# Swap by swap: a minibinder for a Nocardia NTF2 family protein

The surface this binder covered was made of two helical stretches and the strands and loops beside them. Methionine, phenylalanine and several leucines gave it an oily character, broken up by a few charged side chains and exposed backbone groups. It belonged to a nuclear transport factor 2 (NTF2) family protein from Nocardia.

Target sequence: MFDRTIATRALTVCALAALLTGTAACGGSDKESGGTPSSTRAPSVTEAVSSTYQRFFNGSTTADQKIALLENGQAFAATIKAQAGSAMAKSTTATVSNVASSGTDHADVTFTILFDGKPALAGQSGTAVRTDGAWKVTAATFCALLTLEGNPPPVCATPAPTPTS

The starting binder, a helical protein of 70 residues: QSFIDLFFEFLDRFRRLMRRNEGRSPEELFEELRREMRQYFGEGDISFFRLVMRANYLLYRRRRRRRAHQ

Nothing was tested at the bench: all structures and all effects on binding were computer predictions.

At the start, the binder's first helix laid Ile4, Phe7 and Phe8 across the target's Met88 and Phe115. Its third helix ran from the target's Ser86 to Leu121, Leu148 and Glu149. A script chose the swaps, applying each trial to the best design so far, called the baseline.

## Trial 1: F8Y, F48H and R54P

Predicted binding after F8Y, F48H and R54P was greatly reduced. In the baseline, the binder's Phe8 had rested on target residues around Phe115, Phe48 on Met88 and Ala89, and Arg54 on Leu148. The variant could not be placed reliably, so its contacts were unknown. Proline may have disrupted the third helix, though two aromatic contacts also became more polar.

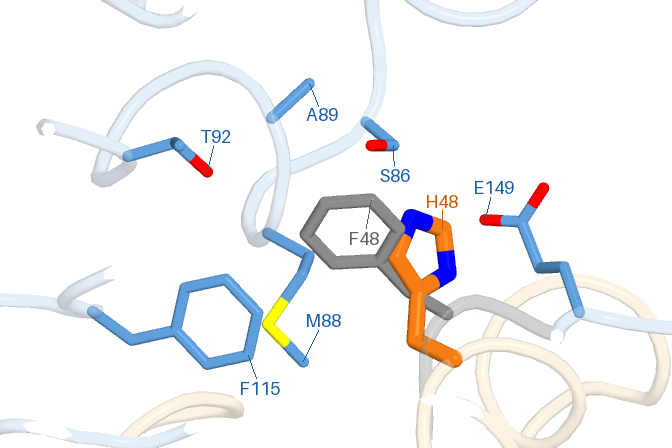
F48H near the target's Met88, Ala89 and Phe115, with the old side chain in gray, the new one in orange and target residues in blue. In every panel, a dashed line is a polar contact in that particular model; the text goes by what most predictions agree on, which may be fewer bonds.

## Trial 2: F3M

The modelled complex with F3M was likely tighter than the baseline's, and the swap was kept. The binder's Phe3, in the first helix, had leaned on the target's Ala87 and Met88, whereas Met3 found no lasting partner. The contacts did not explain the gain.

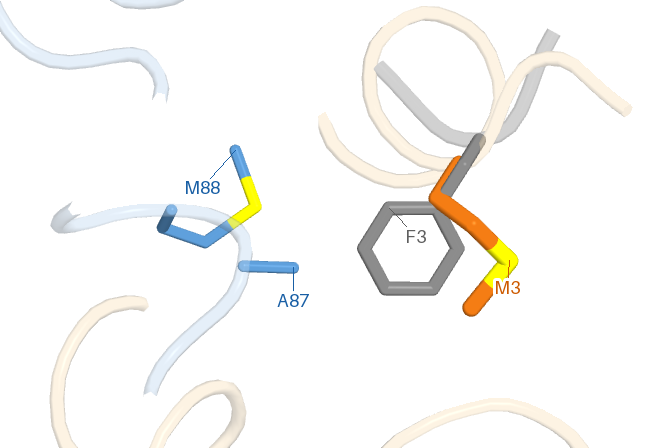
F3M beside the target's Ala87 and Met88.

## Trial 3: G44L, L51M and L59Q

G44L, L51M and L59Q made predicted binding stronger, and all three third-helix swaps joined the baseline. Gly44 had only grazed the target's Ser86, while Leu44 lay against both Gln83 and Ser86. Met51 kept the old leucine's contacts with target Leu121, Leu145 and Glu149 and added Leu148. Gln59 replaced an unengaged leucine and hydrogen-bonded to the backbone of target Ala122. Each extended the interface, so none could be credited alone.

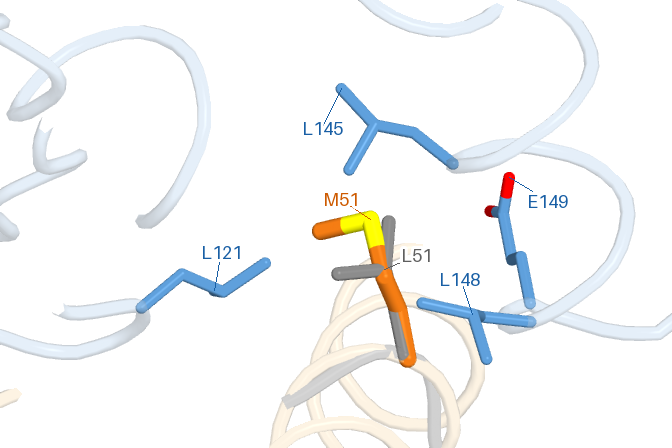
L51M among the target's Leu121, Leu145, Leu148 and Glu149.

## Trial 4: F7Y

Under F7Y, computed binding was worse. Tyr7 sat on the target's Met88 and Phe115 just as Phe7 had, but the third helix lost contacts, including the binder's Met51 with target Leu121. The added hydroxyl may have been awkward in these oily surroundings and nudged the binder out of position.

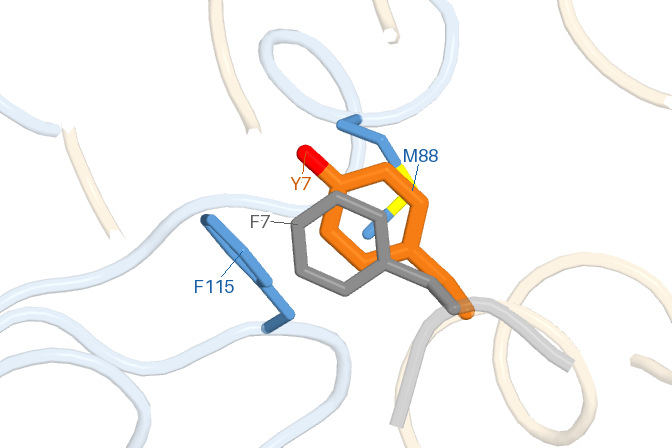
F7Y next to the target's Met88 and Phe115.

## Trial 5: A55G

A55G against the baseline was a predicted tie, so alanine stayed. The binder's Ala55 had touched the target's Leu121, while Gly55 only brushed Leu121 and Leu148. Nearby binder residue Val52 also lost Leu121. The alanine's methyl group apparently contributed little overall.

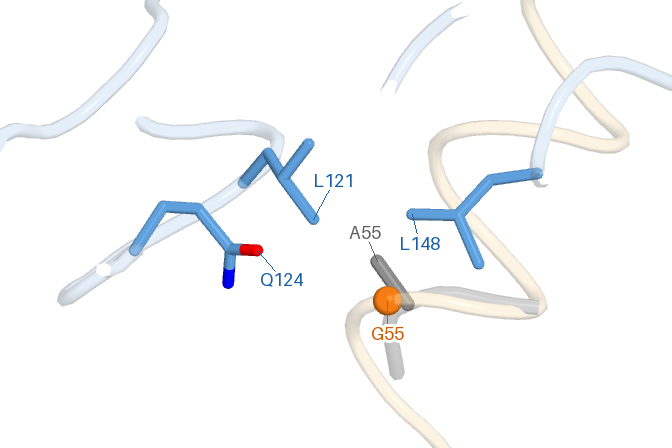
A55G with the target's Leu121, Gln124 and Leu148.

## Trial 6: I4A, S47N and R54K

The modelled interface after I4A, S47N and R54K was plausibly less stable. Ala4 still met the target's Phe115 and Asp116 but lacked isoleucine's reach to Met88. Asn47 and Lys54 kept their predecessors' target partners, Glu149 and Leu148. The loss of hydrophobic bulk at position 4 was a reasonable suspect, though this trial did not isolate it.

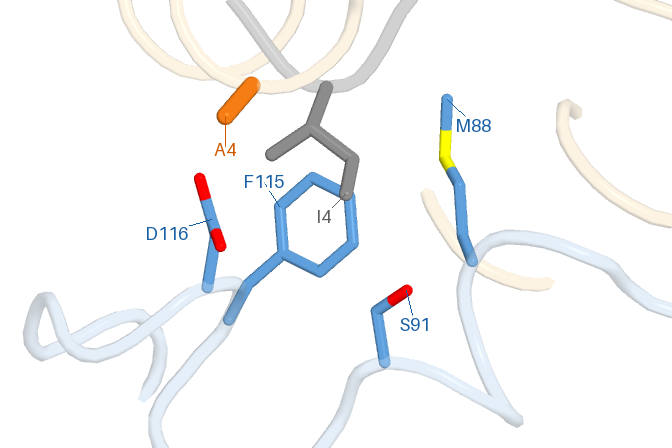
I4A near the target's Met88, Phe115 and Asp116.

## Trial 7: F7L, F8A and F48W

After F7L, F8A and F48W, expected binding fell sharply. Leu7 stayed on the target's Met88 and Phe115, and Trp48 gained Phe115 while giving up Gln83 and Ser86. Ala8 held none of the target surface that Phe8 had covered: Phe115, Lys118, Pro119 and Ala120. Removing that broad ring contact probably hurt, although the other swaps may have shared the blame.

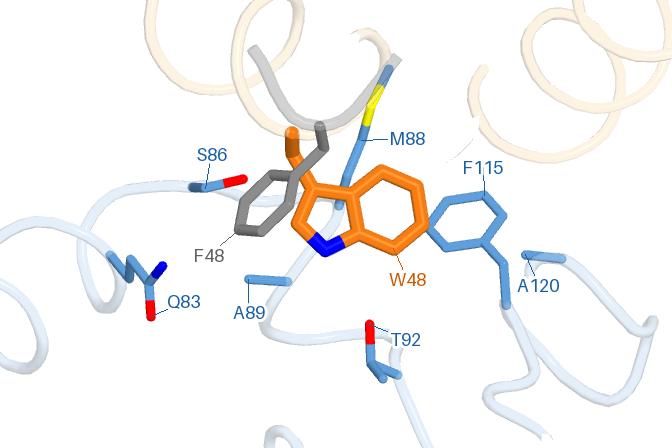
F48W with the target's Gln83, Ser86, Met88, Ala89 and Phe115.

## Trial 8: S47N

The predicted complex bearing S47N was likely no different in strength from the baseline, which kept its serine. Both small polar side chains rested against the target's Glu149. Elsewhere, the binder's Asp45 gained a hydrogen bond to the target backbone at Ala87 while Asn56 lost one at Ala120, perhaps an even exchange.

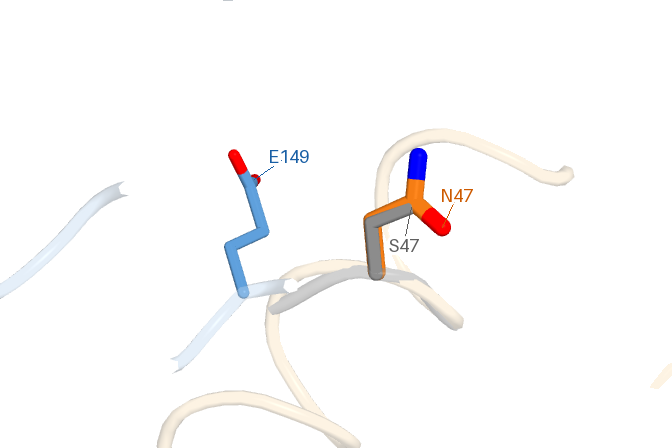
S47N beside the target's Glu149.

## Trial 9: M3I, F7E and L58F

M3I, F7E and L58F made computed binding much weaker. Position 3 remained largely out of contact, and Phe58 settled on the target's Leu148, which leucine had only skimmed. Glu7 put a carboxylate where a ring had met target Met88 and Phe115. The binder's Ile4 lost both those residues, and its Asp5 lost a salt bridge to target Lys118. Shielding a charge from water is costly, which may explain part of the drop.

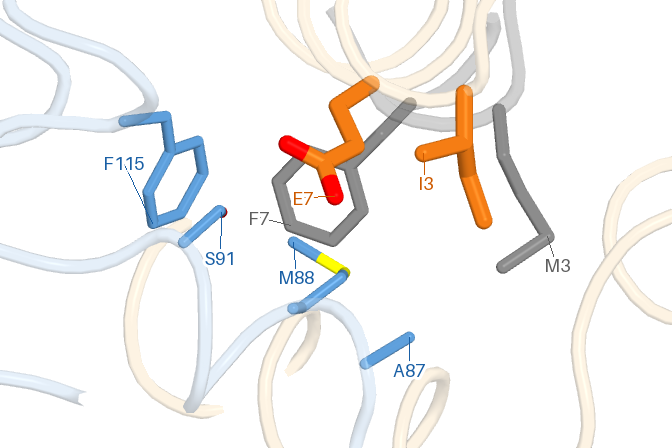
F7E and M3I near the target's Ala87, Met88 and Phe115.

## Trial 10: D5E, F41Y and F48S

Under D5E, F41Y and F48S, predicted binding was far worse. Glu5 did not keep aspartate's salt bridge to the target's Lys118, and Tyr41, in a binder loop, lost a faint touch on target Met88. Ser48 scarcely reached Met88, whereas Phe48 had also spanned target Gln83, Ser86 and Ala89. Uncovering that patch was a plausible cause, though not a separable one.

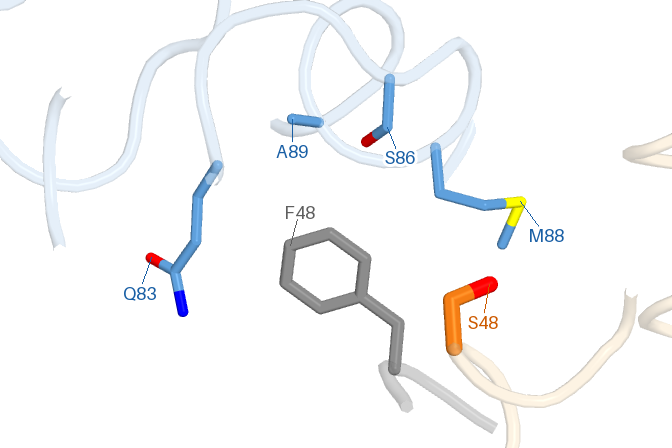
F48S with the target's Gln83, Ser86, Met88 and Ala89.

## Trial 11: F7M, L44F and R54G

Against F7M, L44F and R54G, the baseline held a large advantage in modelled binding. Met7 kept the target's Met88 but lost Phe115. Phe44 touched target Gly85 and Ser86 in place of Gln83 and Ser86, and Gly54 gave up most of arginine's contact with Leu148. Thinner packing on both helices could have added up.

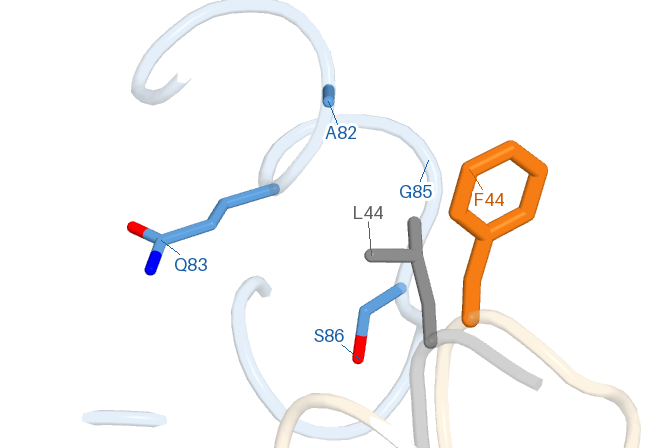
L44F beside the target's Ala82, Gln83, Gly85 and Ser86.

## Trial 12: D45L and S47Y

The predicted interface after D45L and S47Y was plausibly far less stable. The binder's Asp45 had hydrogen-bonded to the target's Ser86 and the backbone of Met88, which a leucine side chain cannot do. Tyr47 added bulk where serine had met target Glu149. No trustworthy arrangement of the complex emerged, so lost hydrogen bonds and crowding both remained guesses.

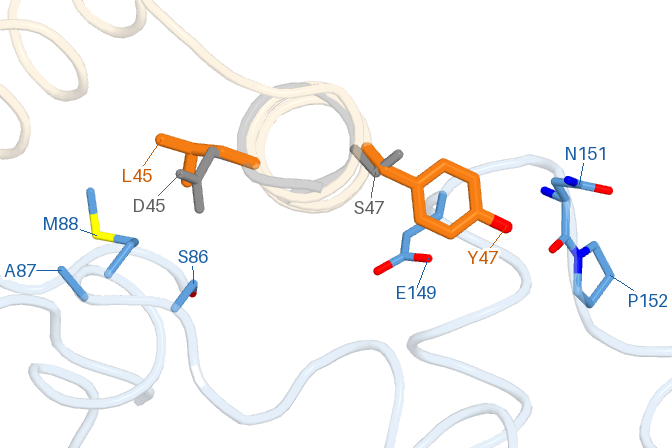
D45L and S47Y near the target's Ser86, Ala87, Met88 and Glu149.

## Trial 13: F7Q and R54Q

Computed binding after F7Q and R54Q was reduced. Both glutamines kept the old target partners, Met88 and Phe115 for position 7 and Leu148 for position 54. As in the trial containing F7E, however, the binder's Ile4 came off Met88 and Phe115, and its Asp5 salt bridge broke. The repetition suggested that a polar residue at position 7 unsettled the first helix even without a charge.

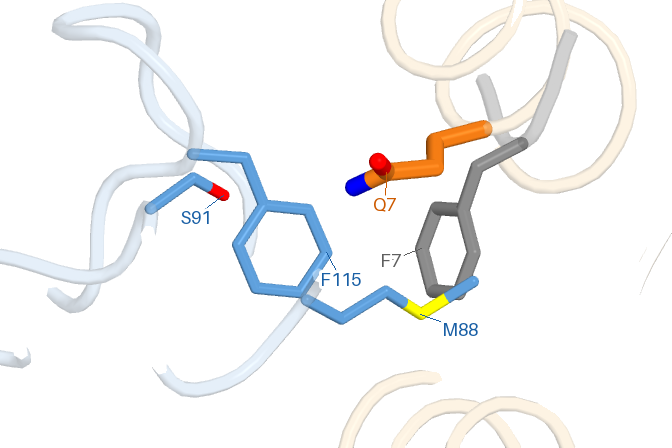
F7Q with the target's Met88, Ser91 and Phe115.

## Trial 14: F7W and A55G

The modelled complex bearing F7W and A55G was likely tighter, and both swaps entered the baseline. Trp7 kept the target's Met88 and Phe115 and also reached Ala120, while Gly55 again loosened the contact with Leu121. The binder's Ser47 gained a hydrogen bond to target Glu149, although Asp45 lost its bond to the Met88 backbone.

A55G alone had tied against the same baseline, so tryptophan probably supplied the gain. Its larger, mostly nonpolar ring system seemed well suited to this oily patch.

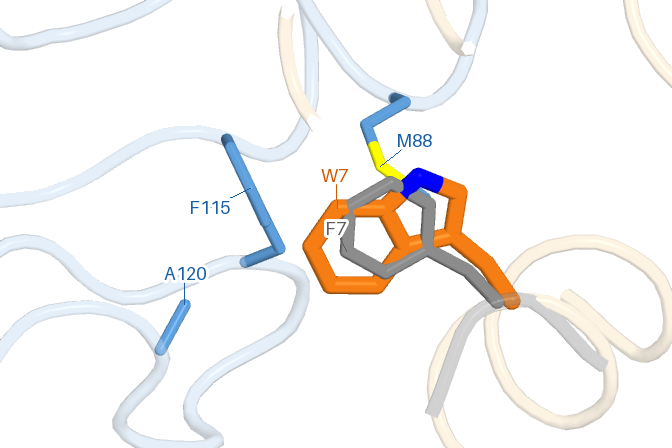
F7W against the target's Met88, Phe115 and Ala120.

## Trial 15: F30Q, S47N and V52I

F30Q, S47N and V52I made expected binding much weaker. Asn47 stayed against the target's Glu149 without serine's hydrogen bond, and Ile52 added target Leu121 to valine's contact with Ala120. Position 30, in the binder's second helix, had no regular target contact before or after. Any effect there was presumably indirect, perhaps through the binder's own fold.

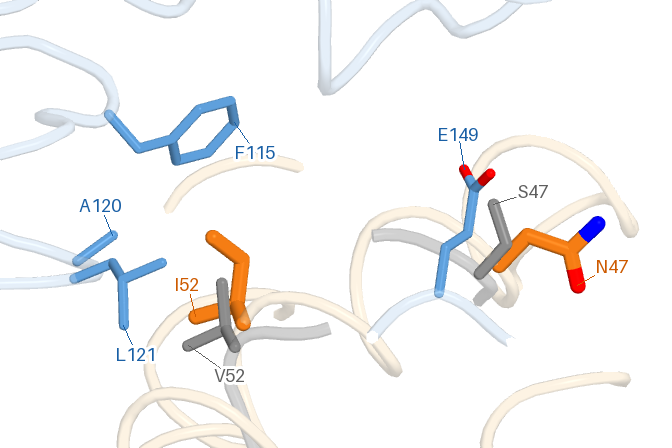
V52I and S47N with the target's Phe115, Ala120, Leu121 and Glu149.

## Trial 16: S47N and V52I

Under S47N and V52I, predicted binding was worse. Again Asn47 lost the hydrogen bond to target Glu149, and Ile52 touched both Ala120 and Leu121. The drop was smaller with Phe30 intact, implicating F30Q in the previous result.

The binder's Leu44 and Phe48 both left target Gln83, so the larger isoleucine may have shifted the helix. S47N could not be cleared either, because its earlier tie came on a baseline without the Ser47 hydrogen bond.

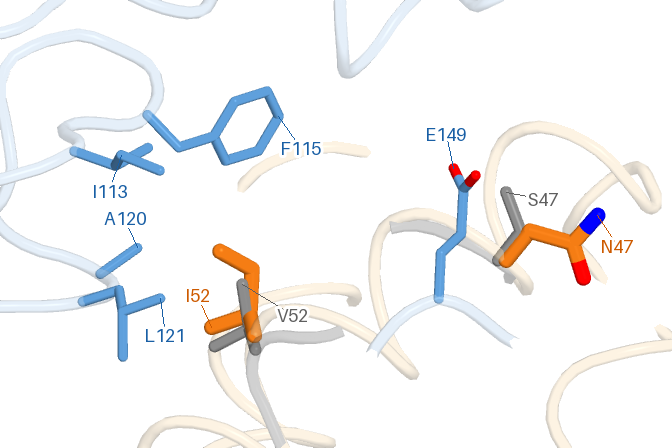
V52I and S47N near the target's Ile113, Phe115, Ala120, Leu121 and Glu149.

## Trial 17: R54K

R54K and the baseline came out level in computed binding, and arginine stayed. Lys54 still lay on the target's Leu148 but lacked arginine's hydrogen bond to that residue's backbone. The long hydrocarbon stem common to both side chains may have mattered more than the bond.

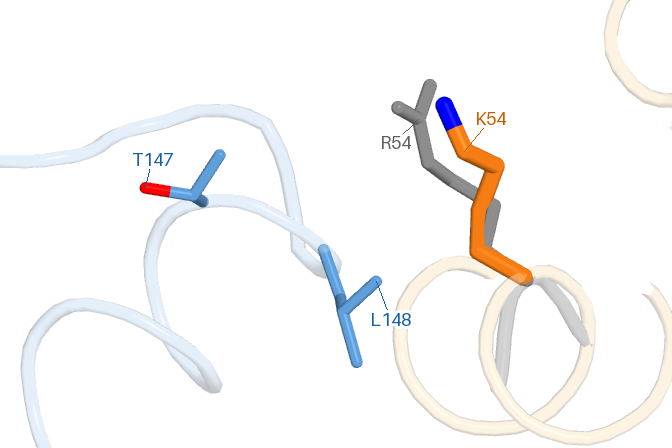
R54K beside the target's Thr147 and Leu148.

## Trial 18: D5Q and F48L

The modelled interface after D5Q and F48L was plausibly as stable as before, and neither swap was kept. Gln5 gave up the salt bridge to the target's Lys118 but also removed a negative charge close to target Asp116, effects that may have cancelled. Leu48 lost target Gln83 and Phe115 while holding Met88 and Ala89, suggesting that an aromatic ring was not essential there.

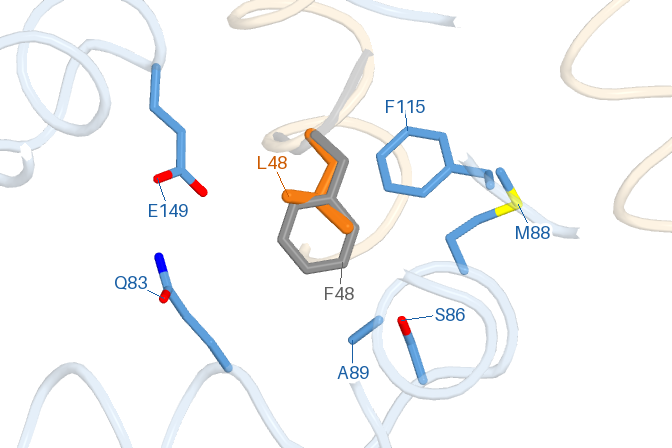
F48L with the target's Gln83, Met88, Ala89 and Phe115.

## The resulting design

The best design came from trial 14 and carried F3M, F7W, G44L, L51M, A55G and L59Q. Its predicted binding was far better than the starting design's, and its interface was modelled with confidence.

Final sequence: QSMIDLWFEFLDRFRRLMRRNEGRSPEELFEELRREMRQYFGELDISFFRMVMRGNYLQYRRRRRRRAHQ

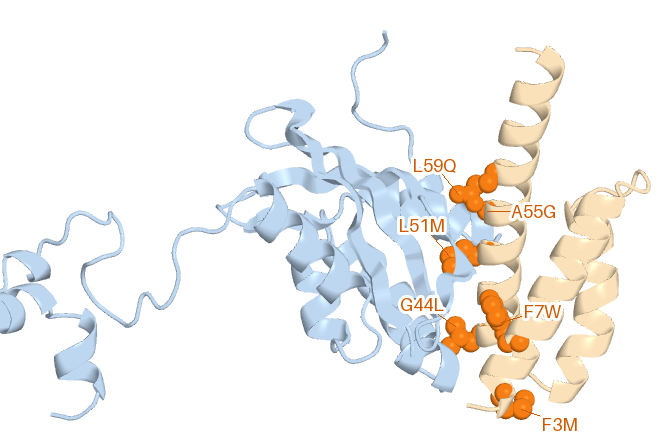
The whole final complex, with the target in pale blue, the binder in pale orange and side chains that differ from the start as orange spheres.

## What this target wants from a binder

The predictions favored broad hydrophobic cover over the target's Met88, Phe115 and Ala120. Tryptophan did best at binder position 7, flanked by Ile4 and Phe8. Position 48 appeared to need a substantial nonpolar side chain, with phenylalanine retained and leucine tolerated alongside D5Q. At position 3, methionine was preferred to phenylalanine for no evident reason.

Along the binder's third helix, the predictions favored Leu44, Met51 and Gln59 as a group, reaching the target's Gln83, its leucine cluster and its Ala122 backbone. The best design also kept short hydrogen-bonding side chains, Asp45 and Ser47, facing target Ser86 and Glu149. Valine suited binder position 52, arginine or lysine served at 54, and alanine or glycine at 55.

The changes to avoid were tyrosine or strongly polar residues at 7, very small side chains at 4, 8 or 48, and proline or glycine at 54. Replacing Asp45 with leucine or Phe30 with glutamine also looked risky. Most of these warnings came from swaps made in combination, so they applied more firmly to those combinations than to any single residue.